# Nanobody substitutions against a thioesterase/thiol ester dehydrase-isomerase

The target was a thioesterase/thiol ester dehydrase-isomerase from Betaproteobacteria, possibly a single domain of it.

Target sequence: MKNGLQPGATCARTLTVDRQRTIDFLGESLRIYATPELVRDIEQTCLDFVQGFLDDGESSVGAEVSVQHTGATPLGGEVRIHAEITAVDGRSVTFSVTADDAVERVCSGTHRRFIVDVERLRARVQKKTASMPAVA

Starting nanobody, numbered sequentially like the target: QVQLQESGGGLVQSGGSLRLSCAASRNILSFKQMGWYRQAPGNQRELVASIDRKDDELYVDSVKGRFTISRDIAENTVYLQMNSLNPEDTAVYYCKGTLTDRGRILNYWGKGTQVTVSS

In silico complex, binder last:
């Protein structure tokens, strides 16, 4: 981990709600931003931001996401996700997140990530894989 | 072999503009994301902006409203338009590309281009 990964650091991501980000079970006229896709976008935003403070060979993995998705954004709408680091405790990083469309606040929440050494994580996963039933 | 080559740096007066270019040796759509980082003397390298395959843009708040990341798929190039520059923007600027190969995250860096903003 590098210096600068500390409470108060902020970033923003602007995205367009494309078709793949929408729900499809209410028909074409009600394609709106799907909550699972909002969660994915929040995670990706925090991942990309934290990566800028990390050494080569490091990354982060998500540990917790808590969101309130309080507004519907239609297909083609623009959404801005703002993230702020609110705590760093060892290798644990906590974010406060919000999202707005052109009209209103549509999300508030929190997210927590763990900083990992990628090769150590790979070794741990490979060890678990070896303990699982064989695959073809 | 993946290669990234930055250009467009230089000396500029405060309030001025520069456009950085990052030419890639492979189709830029093969990267999950590409971005710009900067490193001032005595500091660690920090994220400035990134862009993903869907053209979703990420900026750190210190450059919000002044810098714009973009790409030209036909030219295989990512750009950083830097406006309203101030001396705090003085740094070496690096292009980074990220891709996944067989479950591994591979990061590629350019050699950097110097940006100097005089007061």
């Amino acid at each position: 981990m590098k210096n600068g990964l500390q409470p108060g650091a902020t970033c923003a991501r602007t995205l367009t709600v494309d078709r793949q980000r929408t729900i499809d079970f209410l028909g074409e006229s009600l394609r709106i931003y799907a909550t699972p896709e909002l969660v994915r976008d929040i995670e990706q935003t925090c991942l990309d931001f934290v990566q800028g403070f990390l050494d080569d060979g490091e990354s982060s993995v998500g540990a917790e996401v808590s969101v309130q998705h309080t507004g519907a954004t239609p297909l083609g709408g623009e959404v801005r996700i703002h993230a702020e680091i609110t705590a760093v405790d060892g290798r644990s990083v906590t974010f406060s997140v919000t999202a707005d469309d052109a009209v209103e606040r549509v999300c508030s929440g929190t997210h927590r990530r763990f900083i990992v050494d990628v090769e150590r994580l790979r070794a741990r996963v490979q060890k678990k894989t070896a303990s699982m039933p064989a695959v073809a | 072999q993946v290669q990234l080559q930055e250009s467009g740096g230089g000396l500029v007066q405060s309030g001025g503009s520069l456009r950085l270019s990052c030419a890639a040796s492979r189709n830029i759509l093969s990267f999950k994301q590409m971005g710009w980082y900067r490193q001032a003397p005595g500091n660690q390298r920090e994220l400035v902006a990134s862009i993903d395959r869907k053209d979703d843009e990420l900026y750190v708040d210190s450059v919000k409203g002044r810098f714009t990341i973009s790409r030209d798929i036909a030219e295989n190039t990512v750009y950083l338009q830097m406006n309203s520059l101030n001396p705090e923007d003085t740094a070496v600027y690096y292009c980074k590309g990220t891709l996944t190969d067989r479950g591994r995250i591979l990061n590629y860096w350019g050699k950097g281009t110097q940006v100097t903003v005089s007061s």

All structures and effects on binding described here were computed, not measured.

## CDR1, CDR2 and CDR3

The first variant was Q33Y+K96H. The binder's Gln33, in CDR1, grazed the target's Asp48, while Lys96, in CDR3, had no lasting contact. According to the structural model, the pair decreased binding, and the starting design remained the running best. The variant could not be placed reliably on the target, so neither substitution could be singled out.

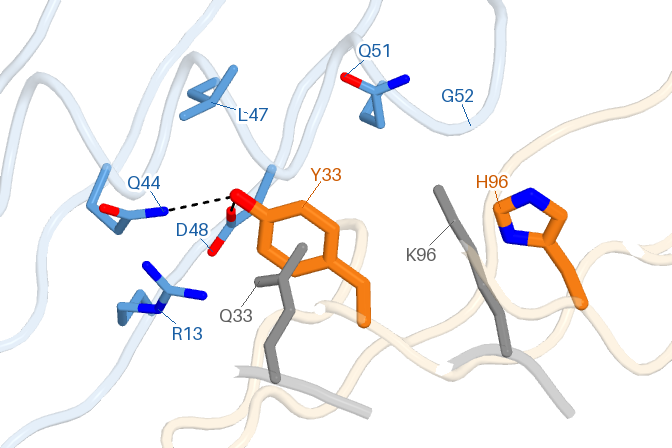
Q33Y+K96H near target Asp48, Gln51 and Gly52, with old side chains in gray, new ones in orange and target residues in blue. Throughout, dashed lines are the polar contacts of just the one model drawn; some don't hold up in repeat predictions, and the text doesn't count them.

E57D shortened a CDR2 residue whose backbone hydrogen-bonded to that of the target's Thr14. The prediction was a regression from the running best, and the substitution was dropped. No dependable docking emerged. Aspartate keeps both the charge and the backbone groups of glutamate, so the contacts offered no explanation.

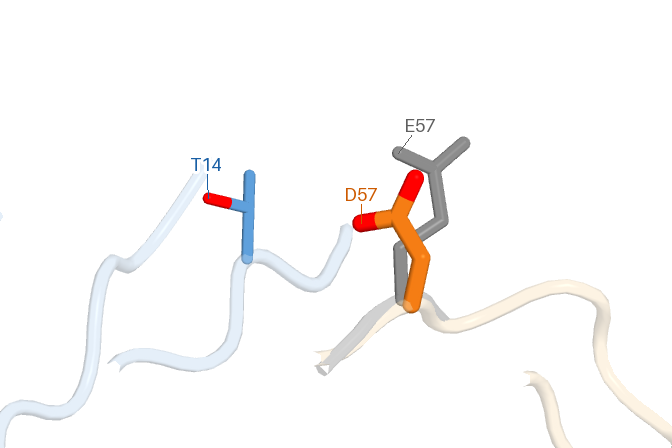
E57D beside target Thr14.

D55G+T98I changed Asp55 in the binder's CDR2 and Thr98 in its CDR3, neither in steady contact with the target. With this pair, predicted affinity rose, and the variant became the running best.

The new residues made no steady contact either, but the interface adjusted. The binder's Gln33 settled against target Asp48, and the backbone of its Gly103 hydrogen-bonded to target Arg122. Binder Lys54 lost its salt bridge to target Asp18, while binder Leu58 and Val60 drew away from target Asp48 and Phe49, respectively. Glycine frees a backbone and isoleucine suits an extended strand, so either might have helped indirectly.

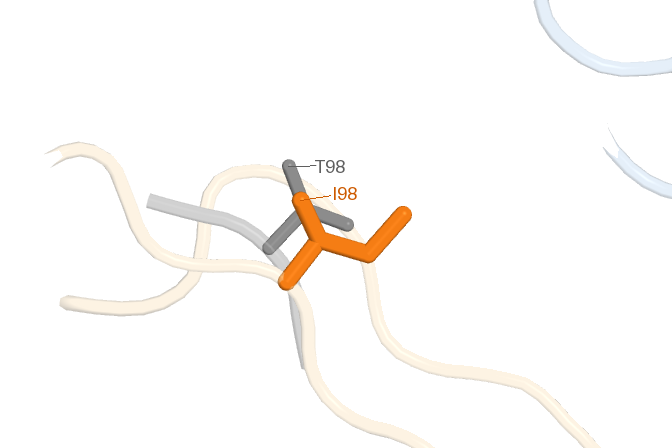
T98I, with no target residue near enough to be drawn.

## CDR2 along the target's strand and helix

L58R replaced a binder leucine lying against the target's Cys11 and Arg13, on a strand, and Thr45 and Phe49, on a helix. The modeled complex suggested that it loosened binding greatly, and leucine stayed. The variant had no trustworthy placement. A long, charged side chain probably fitted poorly in this snug, partly nonpolar site, especially beside target Arg13.

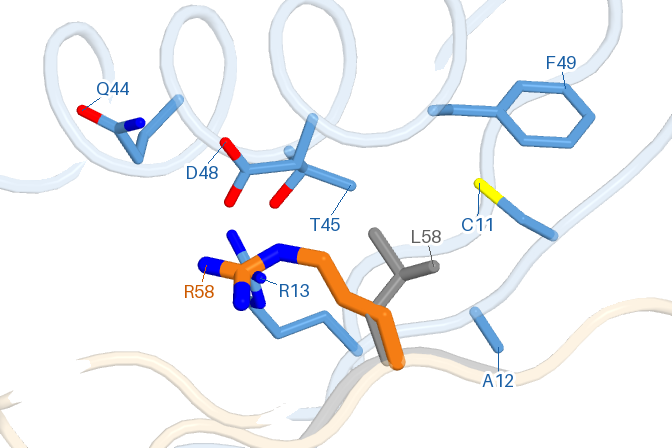
L58R laid onto the earlier design's pose, among target Cys11, Arg13, Thr45 and Phe49.

S50E put an acid where the binder's Ser50 only brushed target Arg13. In the prediction it appeared neutral, and it was not kept. The glutamate ended up near the like-charged target Asp48, with no salt bridge to the arginine, and binder Leu58 lost contact with target Phe49. Neither change carried an evident cost.

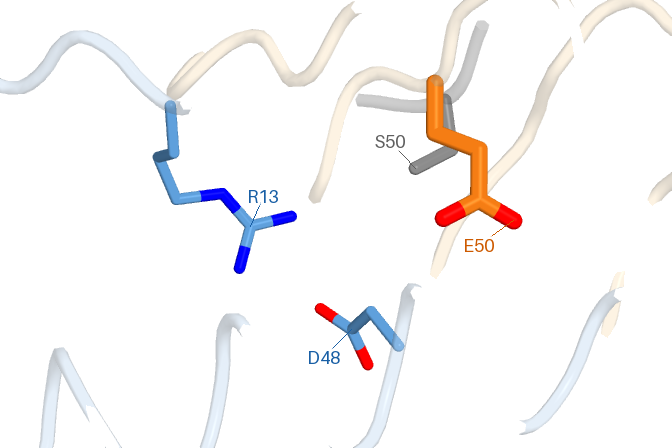
S50E with target Arg13 and Asp48.

E57D was then tried on the background carrying D55G+T98I, where the binder's Glu57 merely skimmed target Ala12, Arg13 and Thr14. According to the model, it left binding essentially unaffected, and the running best stood. Aspartate made the same faint contacts. Its earlier penalty therefore seemed to depend on the surrounding sequence or pose.

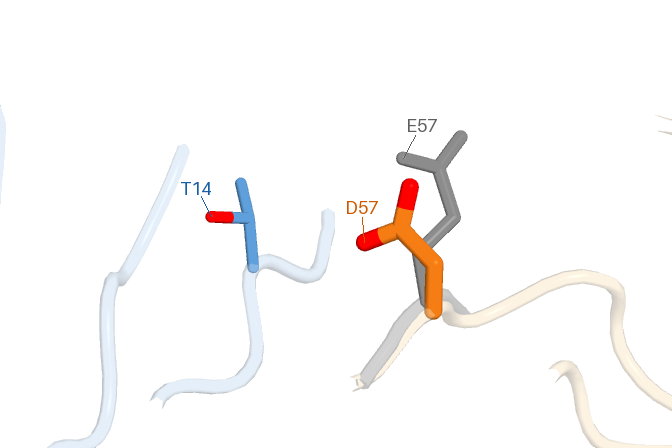
E57D on the D55G+T98I background, beside target Thr14.

K54D reversed the charge of the binder's Lys54, which sat close to the positive target Arg21. The computed result was no real change from the running best, so lysine remained. The aspartate found no steady partner. Relieving the apparent repulsion may have mattered little because charges at an interface's rim are screened by water.

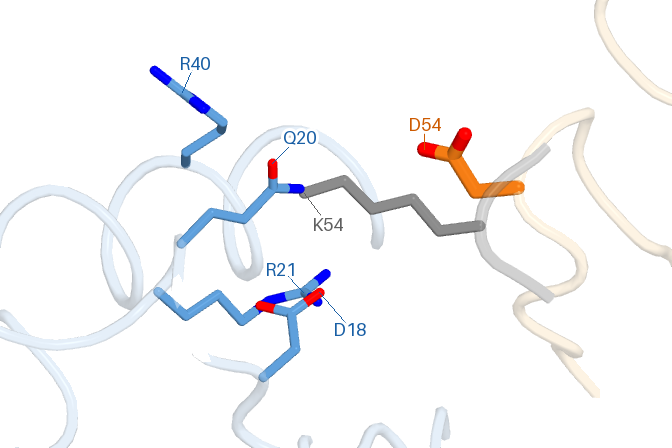
K54D with target Asp18, Gln20, Arg21 and Arg40.

E57K reversed the charge of the binder's lightly engaged Glu57. Predicted affinity held steady, and the substitution was not adopted. Lys57 made a backbone hydrogen bond with the backbone of target Thr14, and the neighboring binder Asp56 came close to the like-charged target Asp41. Side-chain charge at position 57 seemed unimportant.

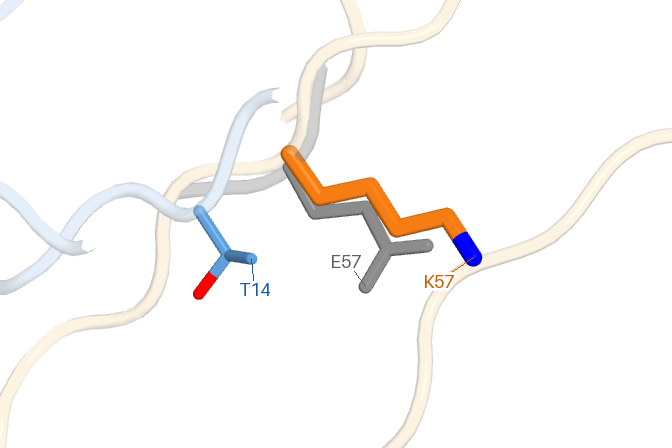
E57K beside target Thr14.

Y59F removed the hydroxyl from the binder's Tyr59, whose main chain paired with that of target Ala12. The modeled complex suggested no appreciable change in binding, and tyrosine was retained. Phenylalanine preserved the hydrogen bond, although binder Leu58 lost contact with target Thr45. The hydroxyl apparently contributed little.

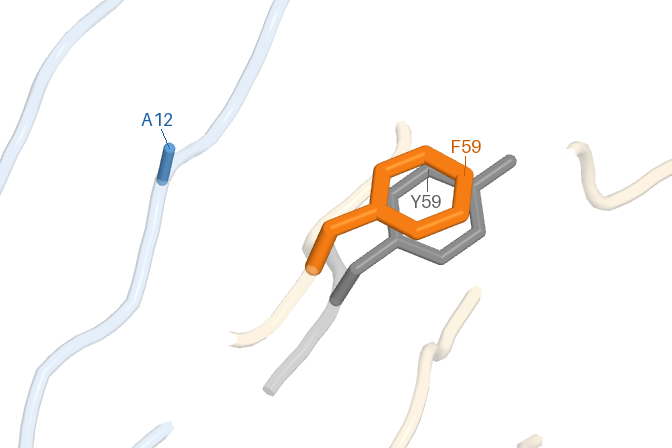
Y59F beside target Ala12.

L58F enlarged the binder leucine nestled among target Cys11, Arg13, Thr45 and Phe49. It appeared to compromise predicted binding severely and was discarded. As with arginine, the model could not settle on a placement. Phenylalanine is hydrophobic, so charge alone could not explain both results. More likely, the site required leucine's compact, branched shape.

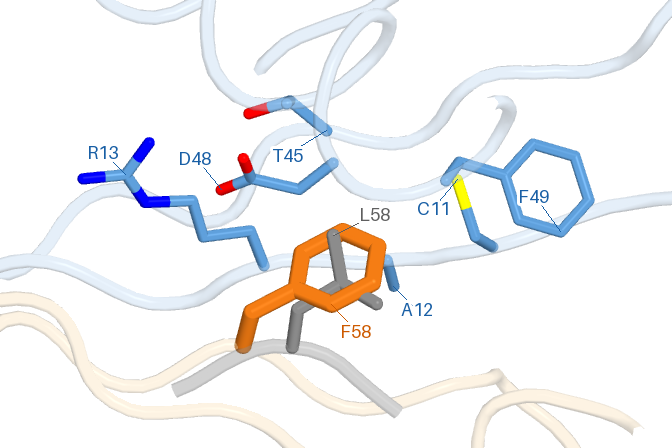
L58F among target Cys11, Arg13, Thr45 and Phe49.

E57N put a neutral amide in place of the binder's Glu57, still only glancing off target Ala12 to Thr14. According to the model, binding was about the same, and the running best was unchanged. Asn57 paired its backbone with that of target Thr14. On this background, acid, base and amide were all tolerated, as expected of a position that engages mostly through its main chain.

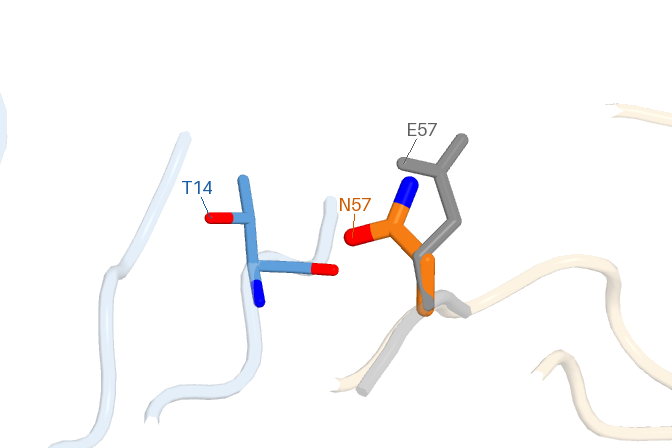
E57N beside target Thr14.

## Positions in CDR2 and CDR3

D56R replaced the binder's Asp56, a CDR2 residue salt-bridged to target Arg21. The prediction was a large improvement, and this variant became the running best.

Arg56 lay against target Arg13 and near target Arg21, both of its own charge. Elsewhere, the binder's Gln33 and Tyr37 gained hydrogen bonds to the backbones of target Asp48 and Gly52, respectively. Binder Leu47 met target Phe53, and binder Lys54 was no longer close to target Arg21. Local electrostatics did not explain the gain. Arginines can stack on each other, and giving up the salt bridge may have let the nanobody sit better on the target's helix.

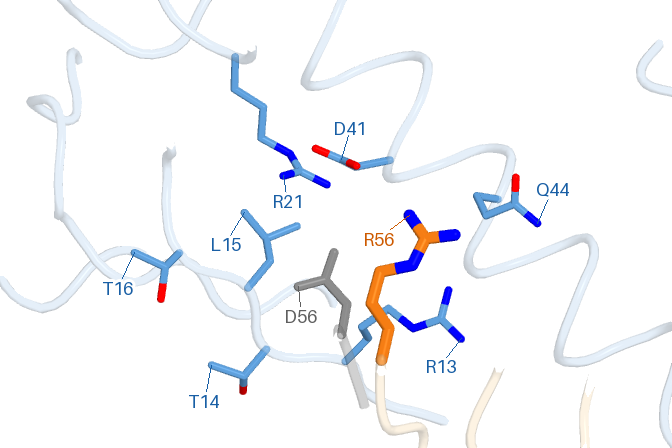
D56R with target Arg13, Arg21 and Asp41.

R56D+I105L restored aspartate where the binder's Arg56 rested on target Arg13. It also altered CDR3 Ile105, whose backbone hydrogen-bonded to that of Gly57 in a target loop. With these substitutions, predicted affinity fell sharply, and neither was carried forward.

The pose shifted. Binder Asp56 regained its salt bridge to target Arg21 and touched target Leu15, while binder Leu105 only grazed target Ser59. The helix contacts gained with D56R disappeared. Contacts of the starting design returned, between binder Lys54 and target Asp18 and between binder Gln44 and target Lys2 and Asn3. Undoing D56R could plausibly account for the loss, but I105L was never tested alone.

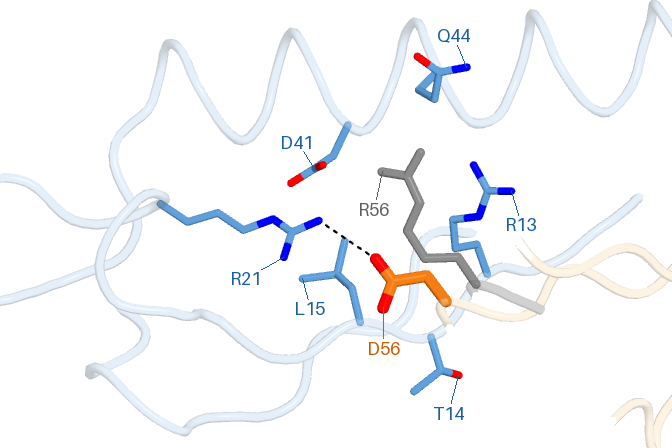
R56D with target Arg13, Leu15 and Arg21.

Y59D exchanged the ring of the binder's Tyr59, backbone-paired with target Ala12, for a short acid. The modeled complex suggested much tighter binding, making this the running best.

Asp59 kept the backbone bond and added a salt bridge to target Arg80, which probably drove the gain, since the uncharged phenylalanine had made no difference. The framework also readjusted. Binder Gln39 and Gln44 hydrogen-bonded to target Asn3 and the backbone of target Gly4, respectively, with Gln44 leaving Asn3. Binder Tyr37 gave up its bond to target Gly52 and replaced binder Leu47 against target Phe53.

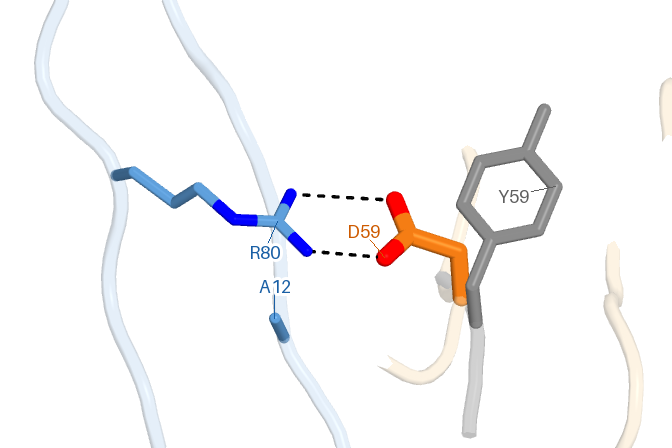
Y59D with target Ala12 and Arg80.

N107Y altered a CDR3 asparagine that hydrogen-bonded to the backbone of target Leu54 and, through both side chain and backbone, to target Asp56. It appeared to weaken predicted binding greatly, and asparagine was kept.

The tyrosine leaned on target Asp56 and Gly57 and hydrogen-bonded to the latter's backbone, but the pose shifted. The framework contacts gained with Y59D were lost, as binder Gln44 returned to target Lys2 and Asn3 and binder Leu47 met target Gly52. A bulky ring presumably could not reproduce the small amide's close hydrogen bonding with this loop.

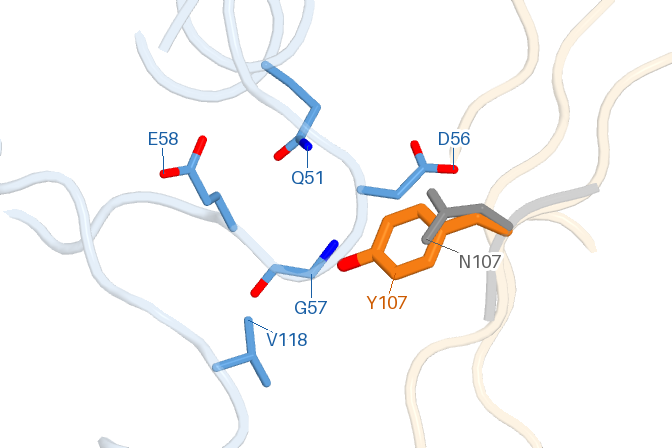
N107Y with the old binder laid onto the new pose, near target Asp56, Gly57 and Glu58.

## The whole interface

The best design combined D55G+D56R+Y59D+T98I. It was predicted to bind far better than the start, with a confidently modeled interface.

Its sequence: QVQLQESGGGLVQSGGSLRLSCAASRNILSFKQMGWYRQAPGNQRELVASIDRKGRELDVDSVKGRFTISRDIAENTVYLQMNSLNPEDTAVYYCKGILTDRGRILNYWGKGTQVTVSS

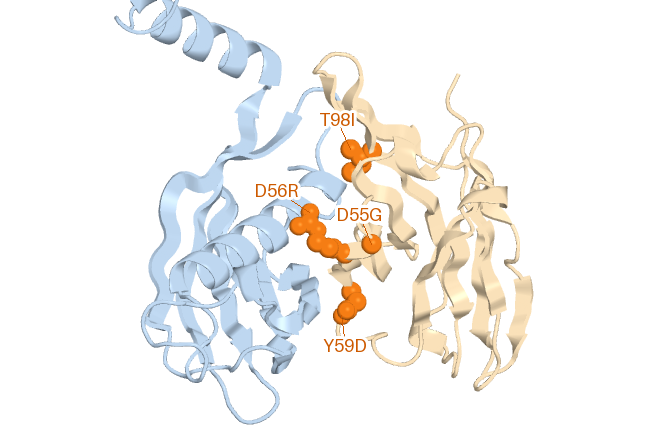
The whole final complex, with the target in pale blue, the binder in pale orange and side chains that differ from the start as orange spheres.

Along the target's strands, the predictions favored an acid at binder position 59, which paired its backbone with target Ala12 and joined binder Asp61 in salt-bridging target Arg80. They favored leucine at 58, against target Arg13, Asp48 and Phe49, and arginine over aspartate at 56. Binder positions 50, 54 and 57 looked permissive, although Asp57 was unfavorable on the starting background.

On the target's helix, the modeled interface rested on the binder's polar Gln33 and Lys96, hydrogen-bonded to the backbones of target Asp48 and Gly52. The binder's Tyr37, Leu47 and Ile98 supplied aromatic and aliphatic surface against target Phe53, Phe49 and Gln51, respectively. None of these positions was varied alone. At the target's loop from Leu54 to Gly57, the predictions favored the small amide of binder Asn107, alongside the backbone pairing of binder Ile105.

The predictions argued against larger side chains at binder position 58 and an aromatic ring at 107. They also argued against judging a charge by its nearest partner alone, since a new salt bridge accompanied one large gain and a lost salt bridge accompanied the other.